The surface this nanobody covered on the ubiquitin-like-conjugating enzyme ATG10 from Yarrowia was a set of β-strands and their neighboring loops, with charged, polar and hydrophobic side chains lying close together. All structures and outcomes here were computed, with effects on binding inferred from modelled complexes rather than measured.

The target sequence was: MEGFEQLQDGWRDDCHVRWRDQNLQITRIGPAHQTAIYDIIWSQIYACPVVYMSCYRDSDPVTLLDDFVTFMAELNVSITPDIAITQGEHPHTGLPVFFLHPCKTRETVDILMQDEEMKGKSEAEVWMESYGRVVGLERRVSK

The starting nanobody was: QVQLQESGGGLVQAGGSLRLSCAASGNTEDTDDMGWYRQAPGKEREFVAAIYFVGLKIYADSVKGRFTISRDNAKNTVYLQMNSLKPEDTAVYYCASLLSGYWGQGTQVTVSS

The two are predicted to dock like this:
């Protein structure tokens, strides 16, 4: 999780961000009672960060993939069929989550670290701008 | 490190009520997102309710409408109000810091028929 602690600032006003115990959590509150809780946690199995997403309308959990796609569209996040979203349980809470399948993470970040546009960015920043952005995590970075 | 102390468990007749408390001490920054879990003998731990920093409250389907989670930030305490109790609610109830994964020692709730 090196570099993720440095990503606590620059978020939208509808986001609440916390760094605790080597985990980064971003909670986004939507305009129609949506709550999206993003937990970025290191996977020992895949040796990379994984983003887990707990989604609620009011207090009702979003548990079906088609409902997740609709939920994200309500937050102006387009989840396309080629995005490898998996259903599972949160590693710490056991609650239902969606997560971005990590098999693409290592390969994609390695390629992007070679890109001239990513020059001077940490692996955590490259991950956030690639995988984080795909699931709606956007920072208001200066410049 | 946060320390969590549950209280308020006991023996109660079916249809009765109990209020559990979870007092936090030590590193209370770990108490922003709190939950209640329960475990009956020989069964896996089961989610009961959670309260998040942003005010979101969620409940397991088996307790919706009967249980209410709440907090008092001034006392660093989270509550579980349990109404219309059933024998199936008999378990050890644990409070937990969802963000840090710390657990209390548990308090026994026994519901007699």
């Amino acid at each position: 999780m090196e570099g993720f602690e440095q990503l606590q600032d620059g978020w939208r006003d509808d986001c609440h961000v916390r760094w605790r115990d080597q985990n980064l959590q971003i909670t986004r509150i939507g305009p129609a009672h949506q709550t999206a809780i993003y937990d970025i946690i290191w996977s020992q199995i895949y040796a990379c960060p994984v983003v887990y997403m707990s989604c609620y309308r009011d207090s009702d959990p979003v548990t079906l993939l088609d409902d997740f796609v609709t939920f994200m569209a309500e937050l102006n996040v387009s989840i396309t069929p080629d995005i490898a979203i998996t259903q599972g349980e949160h590693p710490h809470t056991g609650l239902p989550v969606f997560f971005l399948h990590p098999c693409k993470t290592r390969e994609t970040v390695d390629i992007l670290m070679q890109d001239e546009e990513m020059k001077g960015k940490s692996e955590a920043e490259v991950w956030m701008e690639s995988y984080g952005r795909v699931v709606g995590l956007e920072r208001r970075v200066s410049k | 490190q946060v320390q969590l102390q549950e209280s308020g468990g006991g023996l109660v007749q079916a249809g009765g009520s109990l209020r559990l408390s979870c007092a936090a001490s030590g590193n209370t920054e770990d108490t922003d997102d709190m939950g209640w879990y329960r475990q009956a003998p020989g069964k896996e731990r089961e989610f009961v309710a959670a309260i998040y920093f942003v005010g979101l409250k969620i409940y397991a389907d088996s307790v919706k409408g009967r249980f209410t989670i709440s907090r008092d930030n001034a006392k660093n305490t989270v509550y579980l109000q349990m109404n219309s109790l059933k024998p199936e609610d008999t378990a050890v109830y644990y409070c937990a810091s969802l963000l840090s994964g710390y657990w209390g020692q548990g308090t026994q709730v026994t519901v007699s028929s």

Numbering runs sequentially along each chain, without an antibody scheme. Initially, the binder's acidic CDR1 faced target R18 and R20, while CDR2 lay across target H16, T27, T35, I37 and Y56. CDR3 reached target R20, Q25 and T93, and framework residues Y37 and F47 met target T93 and L95, respectively. Each mutant was compared with the parent, the best design up to that point.

The first mutant, E29D/T31G/F53S, was predicted to stabilize the complex. In CDR1, the shorter D29 kept the salt bridge to target R20, and G31 made a backbone hydrogen bond to target R18, perhaps helped by glycine's flexibility. In CDR2, S53 gave up most of the phenylalanine's packing on that arginine. Binder L98 also gained a backbone hydrogen bond to target H92. No single change could be credited, and all three were carried forward as the new parent.

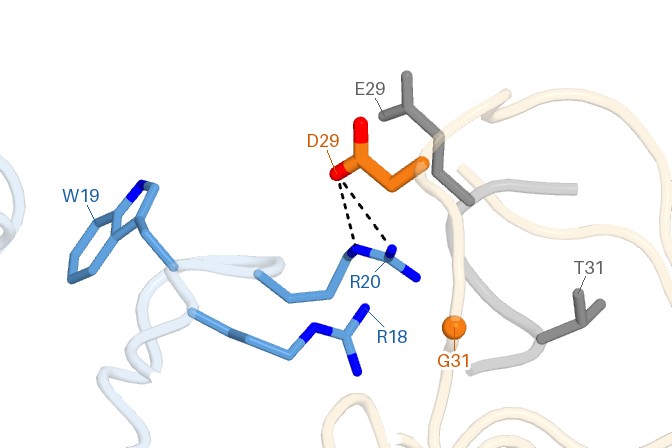
E29D and T31G are shown near target R18 and R20, with old side chains gray, new ones orange and target residues blue. Throughout, dashed lines are the polar contacts of just the one model drawn; the text follows the consensus of the predictions, so the two can differ.

N27P/D29N/D32N was disfavored by the calculation. Binder D29 had paired with target R20, and D32 with both R18 and R20. Their neutral replacements made neither pairing, and P27 lost a marginal contact. An amide resembles aspartate in shape but cannot offset an arginine's charge, which probably explained the result.

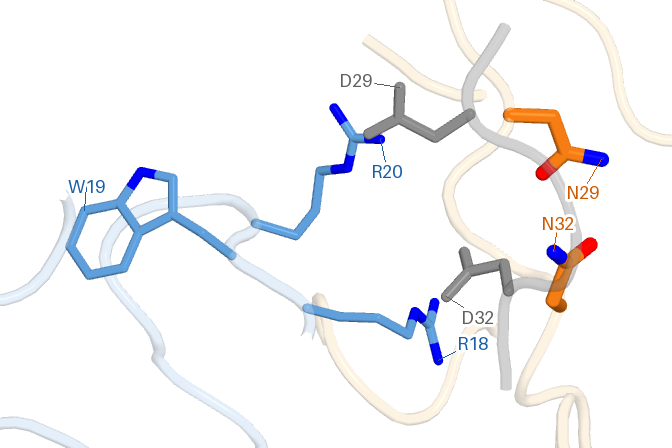
D32N and D29N are shown with target R18, W19 and R20.

G31Y/K57H/S100N was predicted to diminish binding. Y31 lost the glycine's backbone bond to target R18, and binder D29 lost its salt bridge. In CDR3, N100 still touched target D21 but lacked the serine's hydrogen bond to it. H57 kept the bond to target S59, as suits a contact made through the backbone.

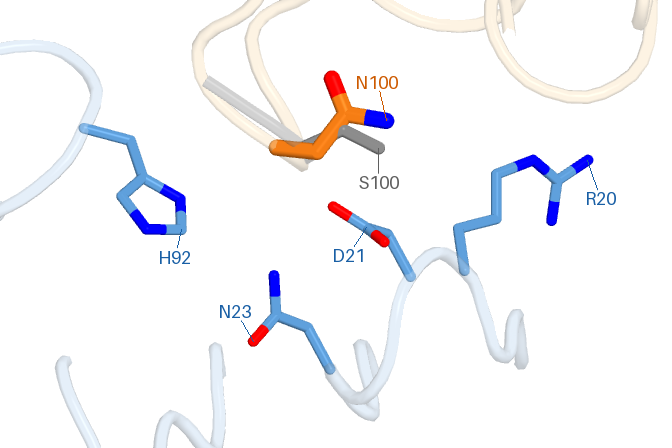
S100N is shown among target R20, D21, N23 and H92.

The calculation disfavored T28I/D32Y/I58V. Tyrosine at binder position 32 only grazed target R18, where aspartate had bridged both arginines. The smaller V58 stayed against target Y56 but no longer reached S59, and position 28 made no lasting contact either way. Lost charge pairing was again a plausible cause.

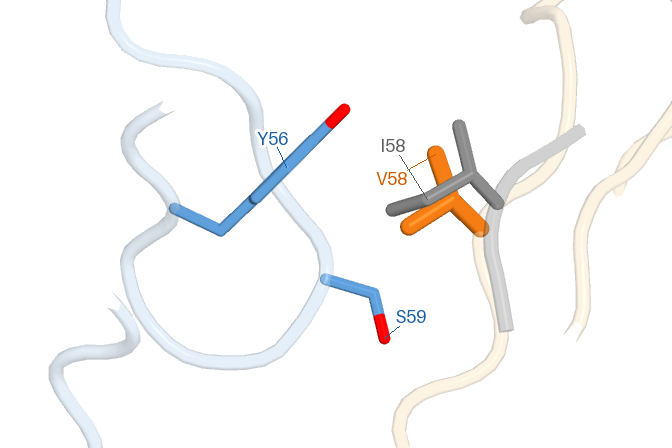
I58V is shown beside target Y56 and S59.

G31I/S53Y/K57T was predicted to be tolerated, with little net effect, and the parent was retained. I31 lost the backbone bond to target R18, and the polar links from binder D29, L98 and S100 to target R20, H92 and D21, respectively, disappeared. However, Y53 rested against target H16 and R18, which serine had scarcely reached, and may have compensated. T57 preserved the backbone bond to target S59.

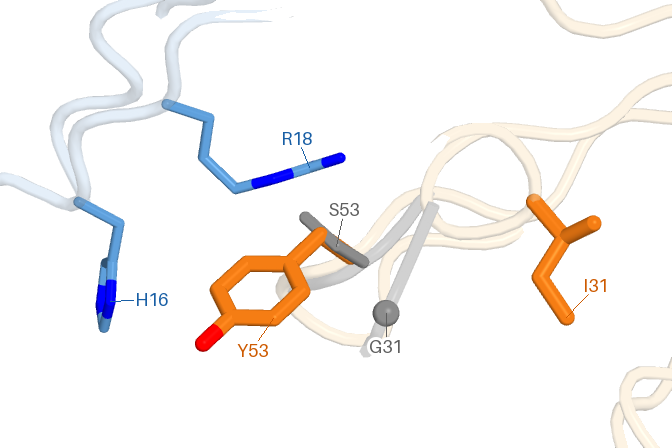
S53Y and G31I are shown next to target H16 and R18.

N27Q/S53W/L56Y was predicted to be severely damaging. No reliable binding arrangement emerged, so the new contacts could not be read. In the parent, binder L56 had nestled against target T35 and Y56, while N27 and S53 were peripheral. Two larger rings in CDR2 might have crowded the strands, but this remained conjecture.

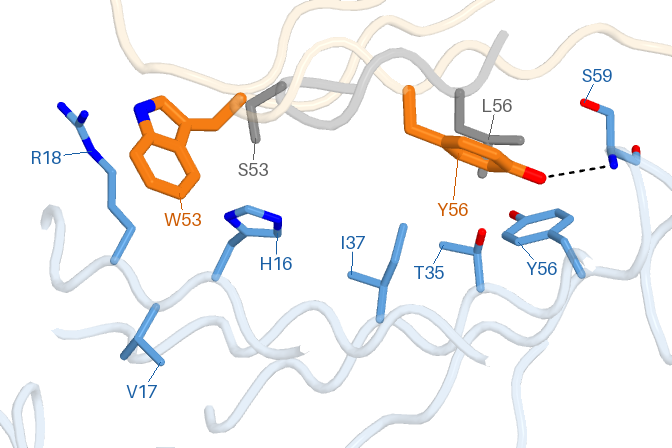
L56Y and S53W are shown with target H16, R18, T35, I37 and Y56.

D29Q/Y52V/I58V was predicted to destabilize the complex greatly. Q29 traded its salt bridge with target R20 for a backbone bond, and binder D32 lost that arginine too. V52 and V58 still touched target I37 and Y56, respectively, but binder V54 came away from target T27 and I29. Smaller side chains may have let CDR2 shift, and new contacts, including one between binder K64 and target D60, did not make up the loss.

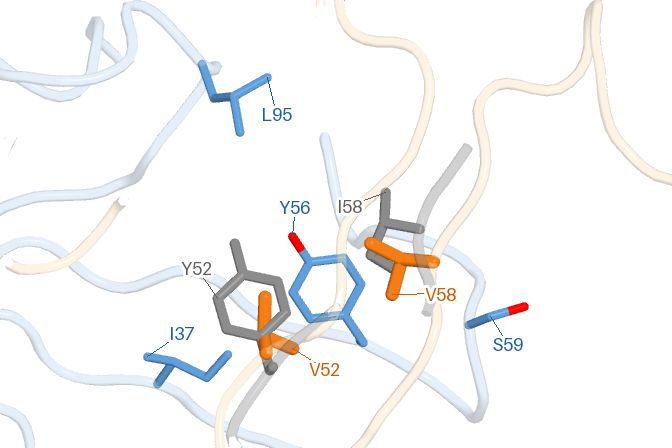
I58V and Y52V are shown near target I37, Y56, S59 and L95.

The calculation strongly disfavored D29Y/D33E/Y52T and found no dependable placement for it. The parent had used D29 against target R20, D33 against target R18 and Q25, and Y52 against target I37. Glutamate preserved the charge at position 33 but lengthened its reach. Whether that mattered could not be separated from the loss of an acid and a ring elsewhere.

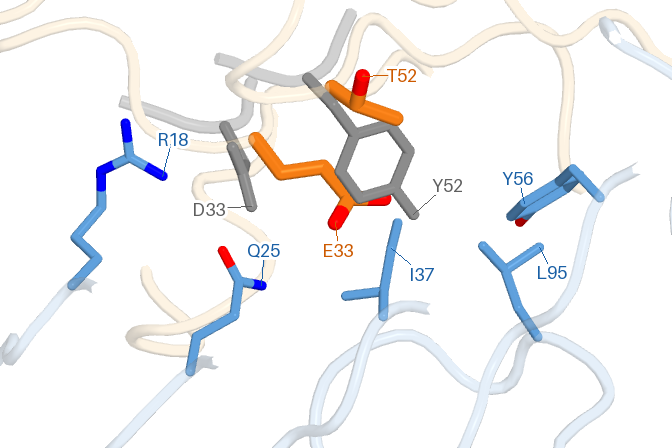
D33E and Y52T are shown with target R18, Q25, I37, Y56 and L95.

For D30N/S53R/L98Y, the prediction was diminished binding. R53 brought a positive charge close to target R18, a likely penalty given that serine, phenylalanine and tyrosine posed no such conflict. N30 remained marginal. Y98 kept the leucine's contacts with target H92 and T93, although binder Y37 lost its packing on T93.

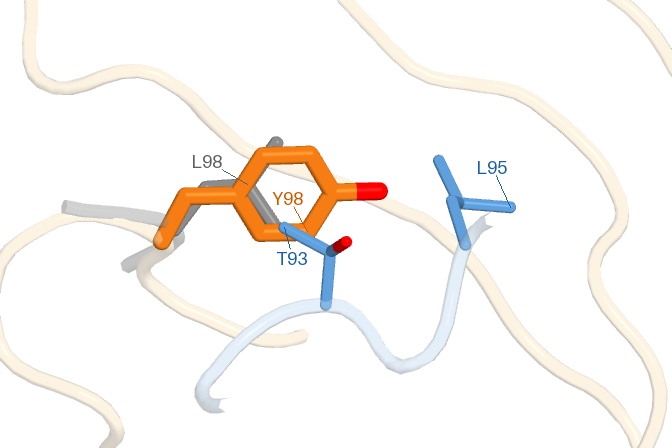
L98Y is shown beside target T93 and L95.

Y52R/V54Y/G101L was predicted to be damaging. R52 kept contact with target I37 and added a salt bridge to target D39 and hydrogen bonds to target S54 and Y56. Y54 covered the same residues as valine, and L101 settled against target H92. Meanwhile, binder D32 lost target R20, and D33 lost target Q25. Local gains may thus have come at the expense of the CDR1 fit.

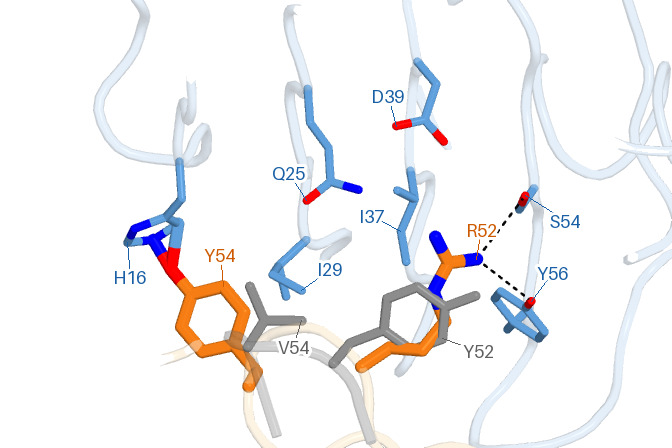
V54Y and Y52R are shown among target H16, I29, I37, D39, S54 and Y56.

G31L/D33H/G101N was predicted to diminish binding sharply, and its position on the target was uncertain. Histidine removed the acid that had engaged target R18 and Q25, while leucine replaced the glycine bonded to R18. Binder G101 had only brushed target H92. Since isoleucine at position 31 had appeared in a tolerated mutant, D33H was the likelier cause.

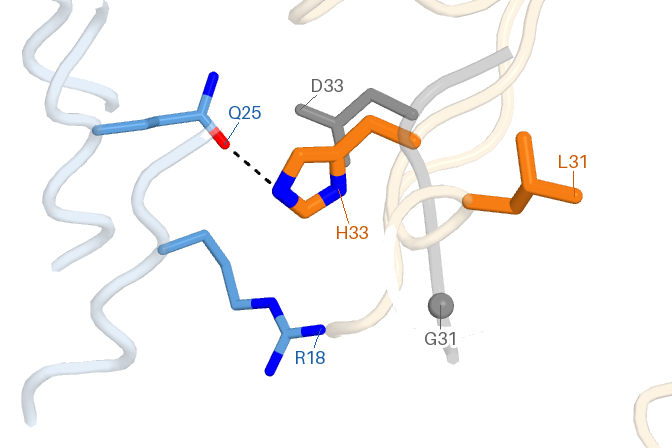
D33H and G31L are shown near target R18 and Q25.

The calculation favored L98P/L99F/G101N. Binder L99 had lain against target R20, N23 and Q25, whereas F99 contacted target R20, D39, H90, H92 and T93. A flat aromatic ring suits histidine and arginine neighbors and plausibly filled this site better. P98 gave up the backbone bond to target H92 but pressed against H92 and T93, while N101 made no persistent contact. Binder Y52 gained packing and a hydrogen bond with target Y56. CDR1 also rearranged, with D33 pairing with target R20, D29 turning to R18, and G31 losing its backbone bond. All three changes passed into the new parent.

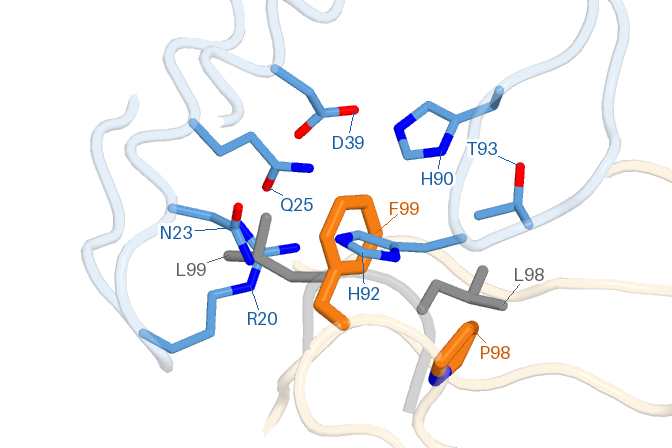
L99F and L98P are shown with target R20, D39, H90, H92 and T93.

G31Q/V54H/I58N was predicted to be highly damaging and yielded no trustworthy complex. Binder V54 had rested on target H16 and T27, and I58 on target Y56 and L95, while G31 was now marginal. Putting polar groups into both packing positions may have undermined CDR2.

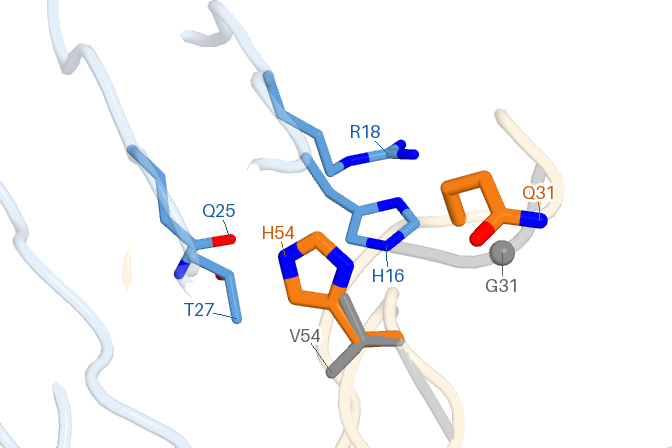
V54H and G31Q, laid onto the parent's pose, are shown with target H16, R18, Q25 and T27.

A large destabilization was predicted for V54I/L56Y/F99D. I54 and the binder's new Y56 kept their predecessors' contacts, and the tyrosine added a hydrogen bond to the backbone of target S59. D99 paired with target R18 and hydrogen-bonded to target N23 and H92, but it lost the ring's packing and sat near the like-charged target D39. Binder D33 switched from target R20 to R18. F99D looked the likeliest cause, although L56Y had also appeared in an earlier strongly disfavored mutant.

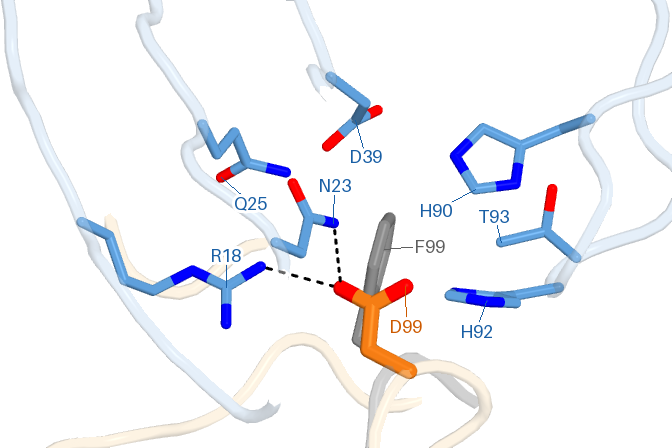
F99D is shown among target R18, N23, D39, H90 and H92.

D29W/Y52Q/F99I was disfavored by the calculation. W29 lost the salt bridge to target R18, and Q52 kept target I37 but let go of target Y56. I99 touched target N23 and H90 without spanning the phenylalanine's site, suggesting that shape mattered as well as hydrophobicity.

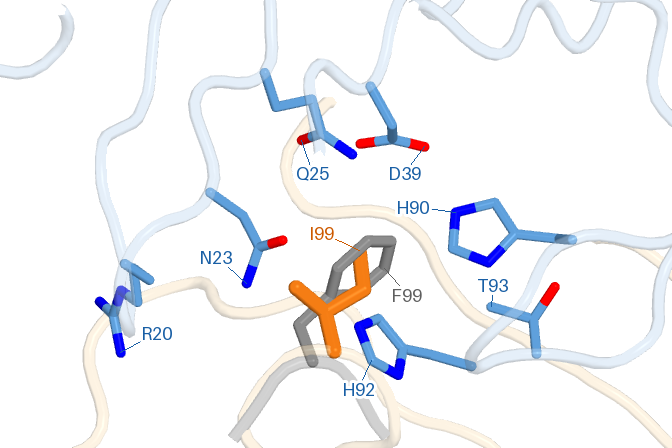
F99I is shown with target R20, N23, D39, H90, H92 and T93.

D30I/P98A/S100K was predicted to destabilize the complex. I30 lost the backbone bond to target R18. A98 scarcely reached target H92 and T93, and neighboring F99 lost H92, as though proline had helped position it. K100 touched target D21 without forming a salt bridge, and the pairing of binder K64 with target D60 disappeared.

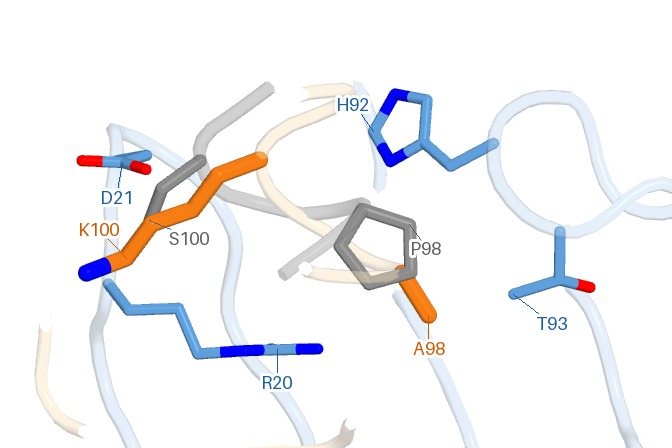
P98A and S100K are shown near target R20, D21, H92 and T93.

The best design overall therefore carried E29D/T31G/F53S/L98P/L99F/G101N. It was predicted to bind far better than the start, with a confidently modelled interface.

Its sequence was: QVQLQESGGGLVQAGGSLRLSCAASGNTDDGDDMGWYRQAPGKEREFVAAIYSVGLKIYADSVKGRFTISRDNAKNTVYLQMNSLKPEDTAVYYCASPFSNYWGQGTQVTVSS

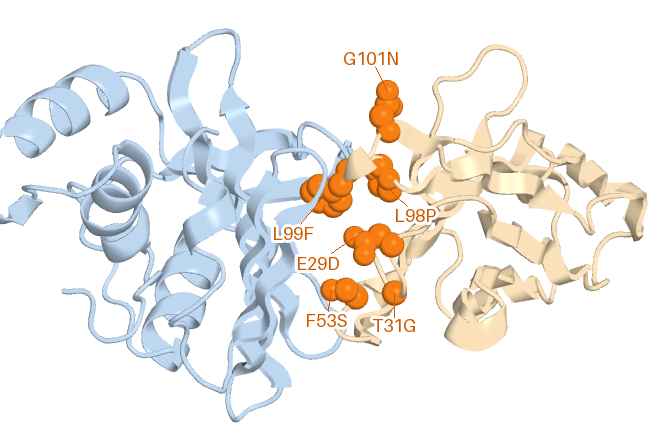
The whole final complex is shown with the target pale blue, the binder pale orange and side chains that differ from the start as orange spheres.

Because changes always came in groups, the preferences at individual positions remained inferences. The predictions favored aspartates at binder positions 29, 32 and 33 facing target R18 and R20, and proline at 98 with phenylalanine at 99 against the target's H90, H92 and T93. Across the strands, they favored keeping binder Y52 on target I37 and Y56, with aliphatic V54, L56 and I58 covering target H16, T27, T35, Y56 and L95. Framework Y37, F47 and K64 completed the interface at target T93, L95 and D60, while binder position 57 bonded through its backbone and accepted varied side chains. The predictions argued against neutralizing the CDR1 acids, placing a positive charge beside target R18 or an acid beside target D39, and giving up close packing for extra polar contacts.